# Reading the interface of a minibinder, mutation by mutation

The target is a YD repeat-containing protein from Dermacoccaceae.

Target sequence: MRQKMTAPVGGVMTDEVGAVTGDLEVWLEDKTVRTTYAGSTDTYTVTGSPLTEEASLEQVVGHLRRDPGADESGNARSVDVRDLGVQI

Starting binder: SPKDEELVAVFSIKDGRFALILAPDEESIGNPLLQVKNSTPEQLEKFLKSDEVKELIKEYKGVKIILQ

Modelled complex:
Amino acid sequence: MRQKMTAPVGGVMTDEVGAVTGDLEVWLEDKTVRTTYAGSTDTYTVTGSPLTEEASLEQVVGHLRRDPGADESGNARSVDVRDLGVQI
Amino acid sequence: SPKDEELVAVFSIKDGRFALILAPDEESIGNPLLQVKNSTPEQLEKFLKSDEVKELIKEYKGVKIILQ
Repeated sequence: MRQKMTAPVGGVMTDEVGAVTGDLEVWLEDKTVRTTYAGSTDTYTVTGSPLTEEASLEQVVGHLRRDPGADESGNARSVDVRDLGVQI
Repeated sequence: SPKDEELVAVFSIKDGRFALILAPDEESIGNPLLQVKNSTPEQLEKFLKSDEVKELIKEYKGVKIILQ
């Protein structure tokens, strides 16, 4: 139901609070990707939800765990699911 | 039991976005209890009002604010 992960250094972007870092729990509510700081009751929506295509929780977590590198200014990028559901 | 220390809150602004680090002491800023990054003012306010932050603050006798 919930999968634990450690966010990349730039964090996981959320609609409610910005990028959250550290140890997270991630789950799906239909096509909405939800996350919380491990052990917390405050829950957030990962930016890019709802997903436009079906994805398993394992696929979502695998995507969110990737290090997206730094931007042109050297700042660590956050991860989200906007590109997980985007058609080319 | 309540801690005799102040919770350390480090606020910074980068490219028009806020970051907040909450740590048990100044030595732990590099390994914080909670952190948010790239927050708008509204997102930061929502984080500060969350149950998670409220409960954390209750464990300390006060909050020491550091601006970077």

All structures and binding changes described here are computational predictions, not experimental observations.

## Strand 3 and the helices

If the binder is given glutamine 35 to arginine and aspartate 51 to threonine, it is predicted to bind the target worse. On strand 3, Gln35 hydrogen-bonds to target Thr21, whereas Arg35 bonds through its backbone to target Tyr37. Binder Lys37 also loses its bond to the backbone of target Val9. On helix 2, Thr51 keeps a backbone bond to target Asp42 and removes a negative charge beside it, apparently too little compensation. The starting design remains the current lead.

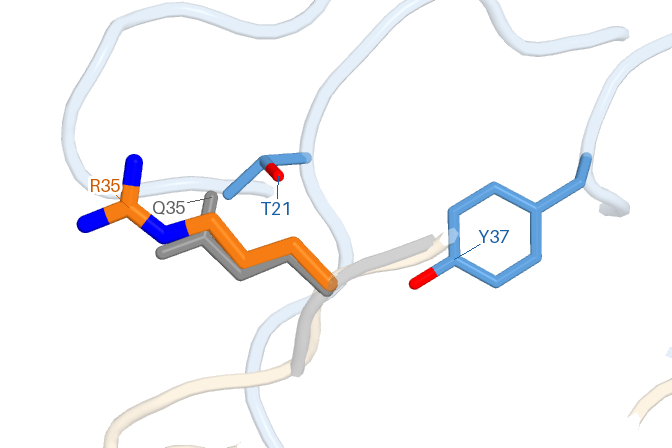
Glutamine 35 to arginine, with the old side chain in gray, the new one in orange, and target Thr21 and Tyr37 in blue. These views use one predicted model apiece and draw its polar contacts as dashes; a bond that most other predictions lack is treated as absent in the text.

Once leucine 33 to glutamate and phenylalanine 47 to leucine are made, the predicted interaction is severely undermined. Leu33 on strand 3 has no lasting target contact, while Phe47 on helix 1 rests against target Val17. The variant cannot be placed reliably on the target. Losing the ring may loosen the packing, or the new charge may disturb the strand.

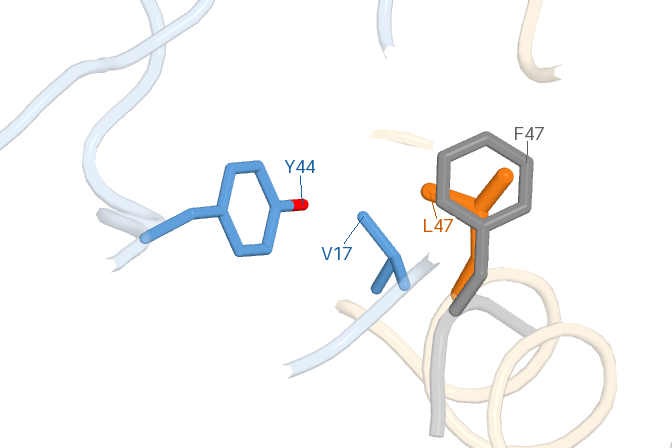
Phenylalanine 47 to leucine, with target Val17 and Tyr44.

The pairing of lysine 37 to serine with serine 39 to glutamine is predicted to hurt binding badly. On strand 3, Lys37 bonds to the backbone of target Val9, lies against Thr21 and pairs backbone to backbone with Ala19. Binder Ser39 bonds to the backbone of target Val17. No dependable complex emerges, perhaps because serine is too short for one site and glutamine too long for the other.

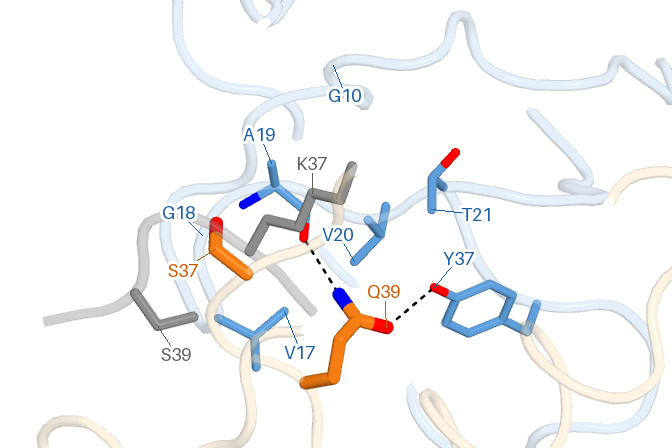
Lysine 37 to serine and serine 39 to glutamine, near target Gly10, Val17, Ala19 and Thr21.

Here is the call for serine 50 to arginine: predicted binding is sharply down. Ser50 sits in the loop before helix 2, touching target Asp42. Arginine might seem a natural partner for that acid, but the variant has no convincing bound arrangement. Its bulk may not suit this loop.

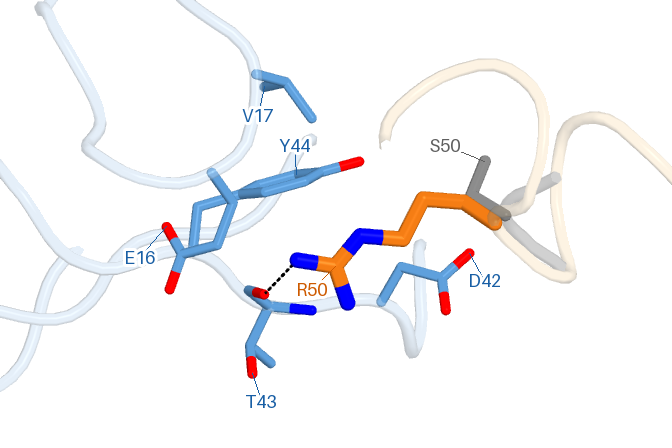
Serine 50 to arginine, near target Glu16, Asp42 and Tyr44.

Given leucine 34 to aspartate and lysine 37 to leucine, the binder is expected to bind far worse. Leu34 on strand 3 leans on target Tyr37, a nonpolar contact that aspartate is poorly suited to make. Leucine at binder position 37 has no amino group to offer the target's backbone. Either loss could matter, and the new contacts are uncertain.

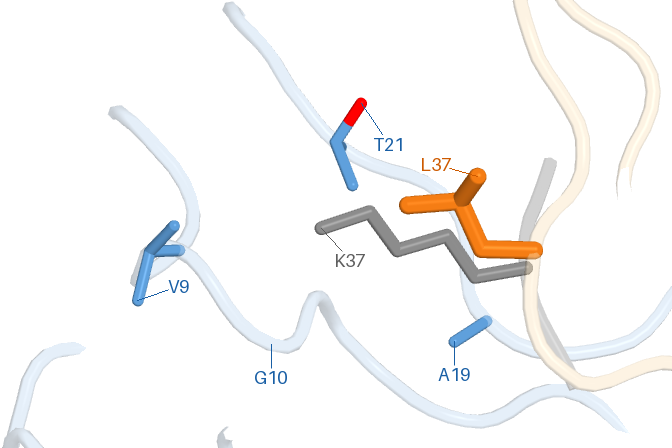
Lysine 37 to leucine, overlaid on the earlier design's pose, with target Val9, Gly10, Ala19 and Thr21.

## Strand 1 and helix 1

Once lysine 14 to arginine is made, the modelled interaction is weakened. On strand 1, Lys14 both hydrogen-bonds to target Asn75 and nestles against it. Arg14 keeps the bond but loses the packing, which suggests that shape matters here even when charge is conserved.

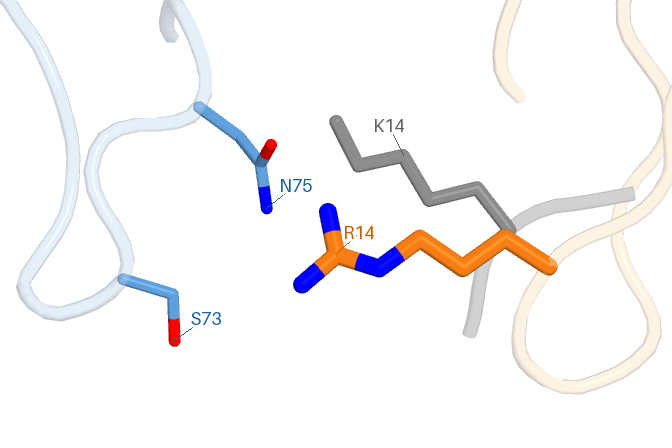
Lysine 14 to arginine, with target Ser73 and Asn75.

Combining lysine 14 to serine with glutamine 43 to tyrosine is expected to hurt binding greatly. Gln43 on helix 1 bonds to the backbone of target Asp15 and lies along Glu16 and Val17. A rigid aromatic ring may not reproduce that fit, and Ser14 is probably too short to reach target Asn75. Without a trustworthy complex, both explanations remain tentative.

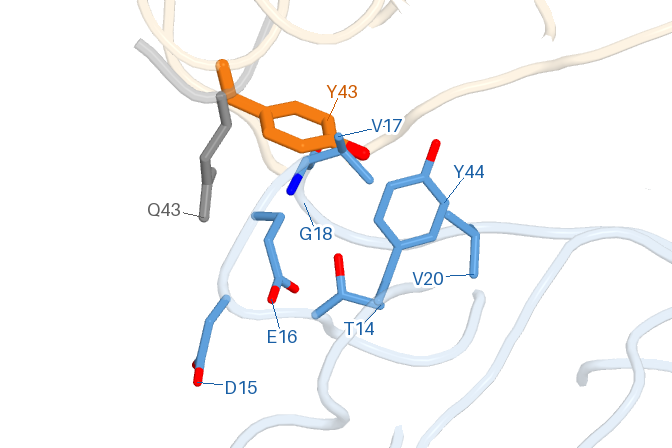
Glutamine 43 to tyrosine, overlaid on the earlier design's pose, near target Asp15, Glu16 and Val17.

## Helix 2 and strand 3

The call for glutamate 52 to asparagine is that predicted binding is about flat. On helix 2, Glu52 touches target Tyr37 and Ser40, hydrogen-bonds to Ser40, and bonds through its backbone to Asp42, whose negative charge lies close to its own. Asn52 keeps the bonds and sheds the charge, but now packs against target Asp42 instead. The gains and losses may cancel, and the starting design stays the current lead.

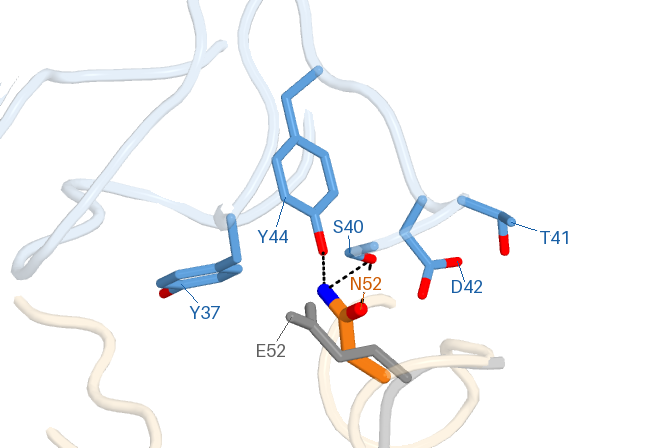
Glutamate 52 to asparagine, near target Tyr37, Ser40 and Asp42.

If the binder receives serine 39 to valine, it is predicted to bind much worse. Valine replaces a small polar side chain with a branched nonpolar one beside the backbone of target Val17. The variant's position on the target is unresolved, but loss of the hydrogen bond, crowding, or both could explain the drop.

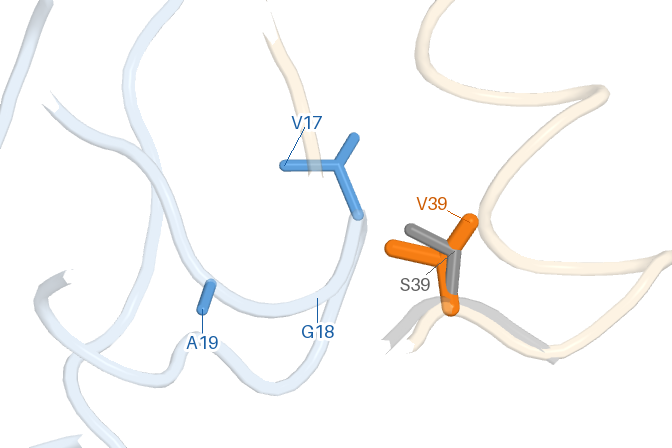
Serine 39 to valine, overlaid on the earlier design's pose, with target Val17, Gly18 and Ala19.

With leucine 34 to phenylalanine and lysine 37 to glutamate in place, the computed interaction is heavily undermined. No reliable pose is found. Backbone carbonyls such as that of target Val9 accept hydrogen bonds, which lysine can donate and a charged glutamate cannot. The larger Phe34 may also fit poorly against target Tyr37.

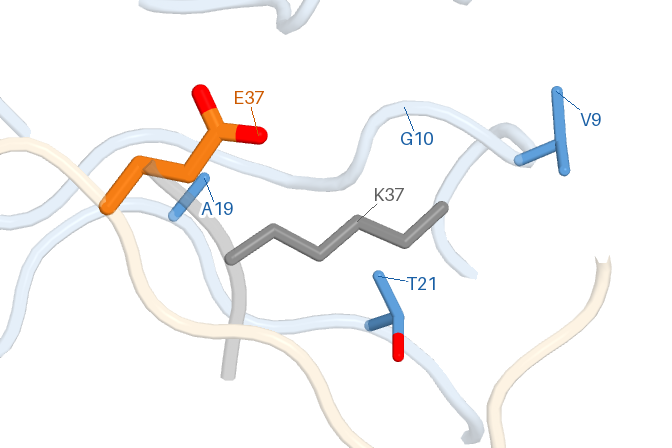
Lysine 37 to glutamate, with target Val9, Gly10, Ala19 and Thr21.

The glutamate 52 to threonine mutation is predicted to help binding greatly. Thr52 gives up the contact with target Tyr37 but still touches and bonds to Ser40. It keeps the backbone bond to target Asp42 and adds a side-chain bond to that acid. Asparagine also removed the charge, without benefit, so the gain probably depends on threonine's compact shape and well-placed hydroxyl. This variant becomes the current lead.

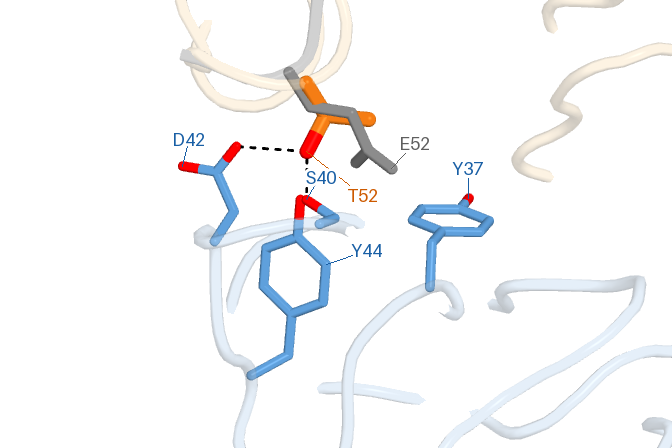
Glutamate 52 to threonine, with target Tyr37, Ser40, Asp42 and Tyr44.

Here is the call for lysine 37 to proline: computed binding is far below that of the current lead. Proline cannot reach toward target Val9 as lysine does. It also lacks a backbone amide hydrogen and tends to distort strands, so the pairing with target Ala19 may suffer, although the structure is too uncertain to confirm this.

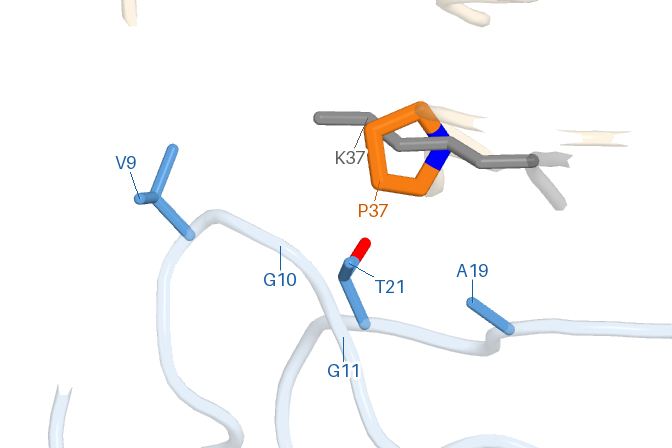
Lysine 37 to proline, near target Val9, Gly10, Ala19 and Thr21.

If the current lead is given glutamine 35 to glutamate and threonine 52 to proline, it is predicted to bind better. Glu35 retains glutamine's hydrogen bonds with target Thr21 and Tyr37, adding packing and further backbone bonding at Thr21. Pro52 trades threonine's hydrogen bonds for packing against target Tyr37, Ser40 and Asp42, and proline is often comfortable near the start of a helix.

Elsewhere, binder Val36 now touches target Gly18, binder Lys37 touches target Gly10, and binder Asp51 bonds to target Thr41. The whole interface seems to fit more closely, though this round cannot credit either mutation alone. Both are carried forward in the current lead.

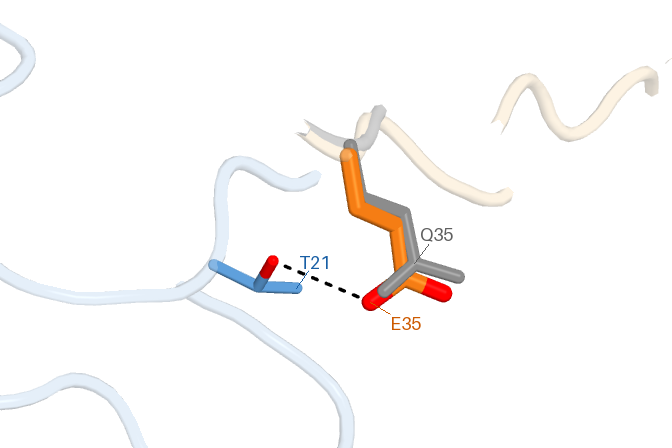
Glutamine 35 to glutamate, with target Thr21.

## Along strand 3 and its flanking contacts

Once lysine 14 to tyrosine and lysine 37 to tyrosine are made, the predicted interaction is greatly weakened. Lys14 engages target Asn75, while Lys37 fits among target Val9, Gly10 and Thr21. Stiff, neutral rings may be poor substitutes for these flexible, charged side chains, and the variant finds no clear placement.

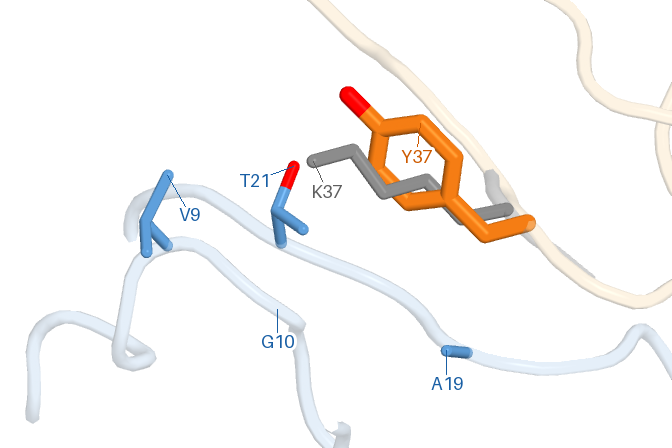
Lysine 37 to tyrosine, with target Val9, Gly10, Ala19 and Thr21.

The combination of glutamate 35 to histidine and asparagine 38 to aspartate hurts modelled binding severely. His35 keeps the backbone bonds and packing but loses the side-chain bond to target Thr21. Binder residue 38 only grazes target Met13 and Gly18, before and after.

The strand appears to shift. Binder Val36 loses contact with target Val17 and Gly18, and binder Lys37 switches from the backbone of target Val9 to those of Gly10 and Ala76. Binder Ser50 gains packing against target Asp42, but the new contacts apparently do not replace the old.

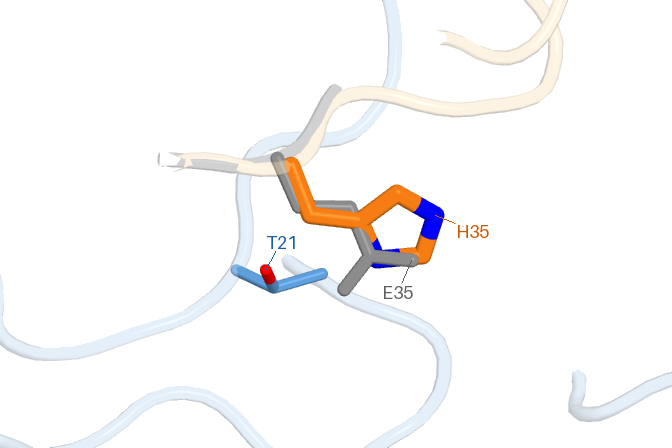
Glutamate 35 to histidine, with target Thr21.

For glutamate 35 to histidine together with glutamine 43 to isoleucine, the call is that expected binding is steeply down. In the current lead, Gln43 bonds to the backbones of target Thr14 and Asp15, which an isoleucine side chain cannot do. The new contacts cannot be read with confidence. His35 has appeared in both this round and the previous one, but never alone, so its share of the loss is unknown.

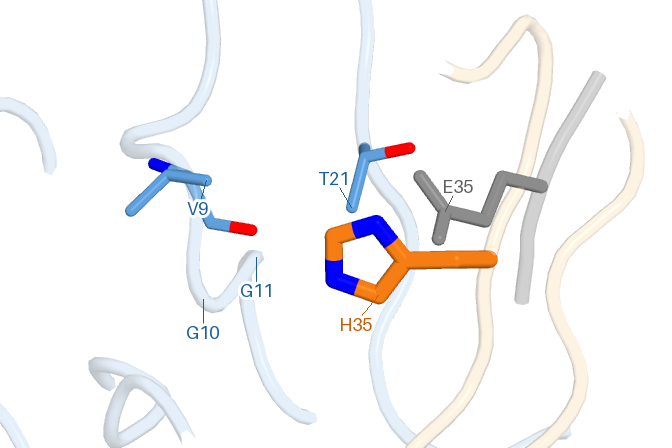
Glutamate 35 to histidine, with target Val9, Gly10, Gly11 and Thr21.

Given asparagine 38 to serine and glutamine 43 to aspartate, the binder is expected to bind far worse. No credible complex results. Asn38 only brushes the target, so suspicion falls more on Asp43, which is shorter than glutamine, lacks its amide donor and could be repelled by target Glu16.

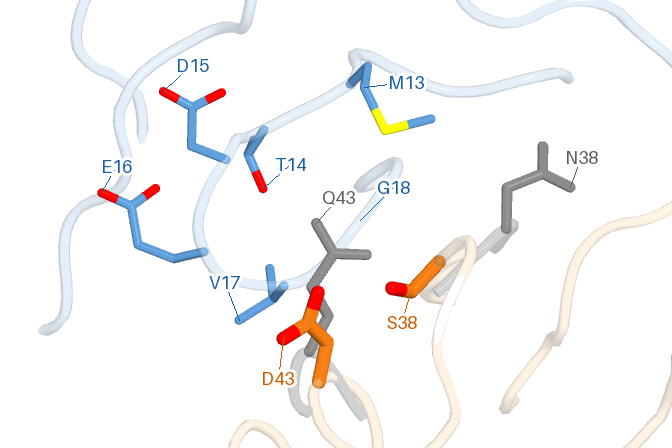
Glutamine 43 to aspartate and asparagine 38 to serine, overlaid on the earlier design's pose, with target Met13 through Gly18.

Once serine 39 to tyrosine and serine 50 to phenylalanine are made, the computed interaction is badly undermined. Ser39 bonds to the backbone of target Val17, while Ser50 now only skims target Asp42 and Tyr44. The bound geometry is uncertain, but crowding would fit the earlier losses with Val39 and Arg50.

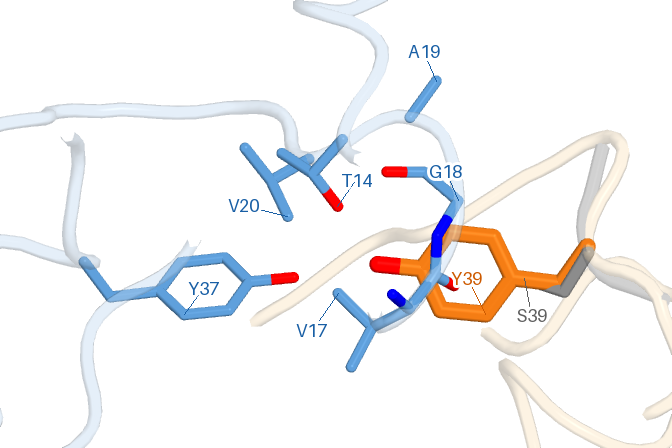
Serine 39 to tyrosine, overlaid on the earlier design's pose, near target Thr14, Val17, Gly18 and Ala19.

## The interface as a whole

The best design overall carries glutamine 35 to glutamate and glutamate 52 to proline. It is predicted to bind far better than the starting design, and its interface is modelled with confidence.

Final binder: SPKDEELVAVFSIKDGRFALILAPDEESIGNPLLEVKNSTPEQLEKFLKSDPVKELIKEYKGVKIILQ

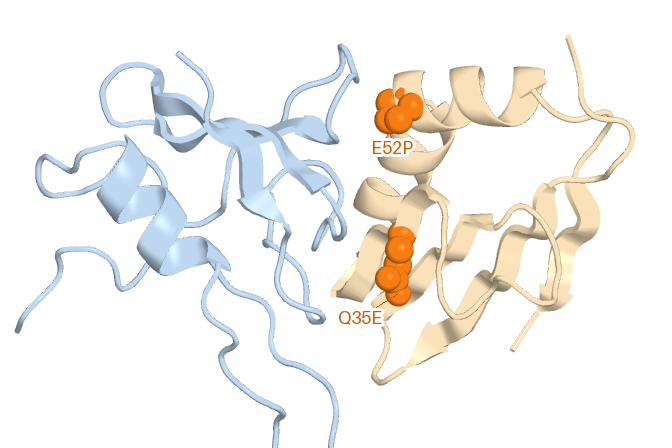
The final complex, with the target in pale blue, the binder in pale orange and the side chains that differ from the start as orange spheres.

The predictions favor a binder whose strand 3 pairs with the target's backbone at Ala19 and Thr21. Along that strand, they favor nonpolar Leu34 against target Tyr37, Val36 against target Val17 and Gly18, and a hydrogen-bond partner such as Glu35 for target Thr21. The long, positive Lys37 and small, polar Ser39 bond to the target's backbone at Val9 and Val17, respectively.

Around the strand, they favor Lys14 at target Asn75 and the amide of Gln43 at target Thr14 and Asp15, with binder Lys46 and Phe47 covering target Val17. Binder position 52 does best with a compact residue fitted to target Ser40 and Asp42: threonine, or proline in company with Glu35. Simply removing its charge appears insufficient.

The predictions argue against enlarging binder Ser39 or Ser50, putting proline at 37, or treating arginine as equivalent to Lys14. Other replacements of Lys37, and those of Leu34, Gln43 and Phe47, also warrant caution, as do arginine and histidine at 35, though each was tried only alongside another mutation.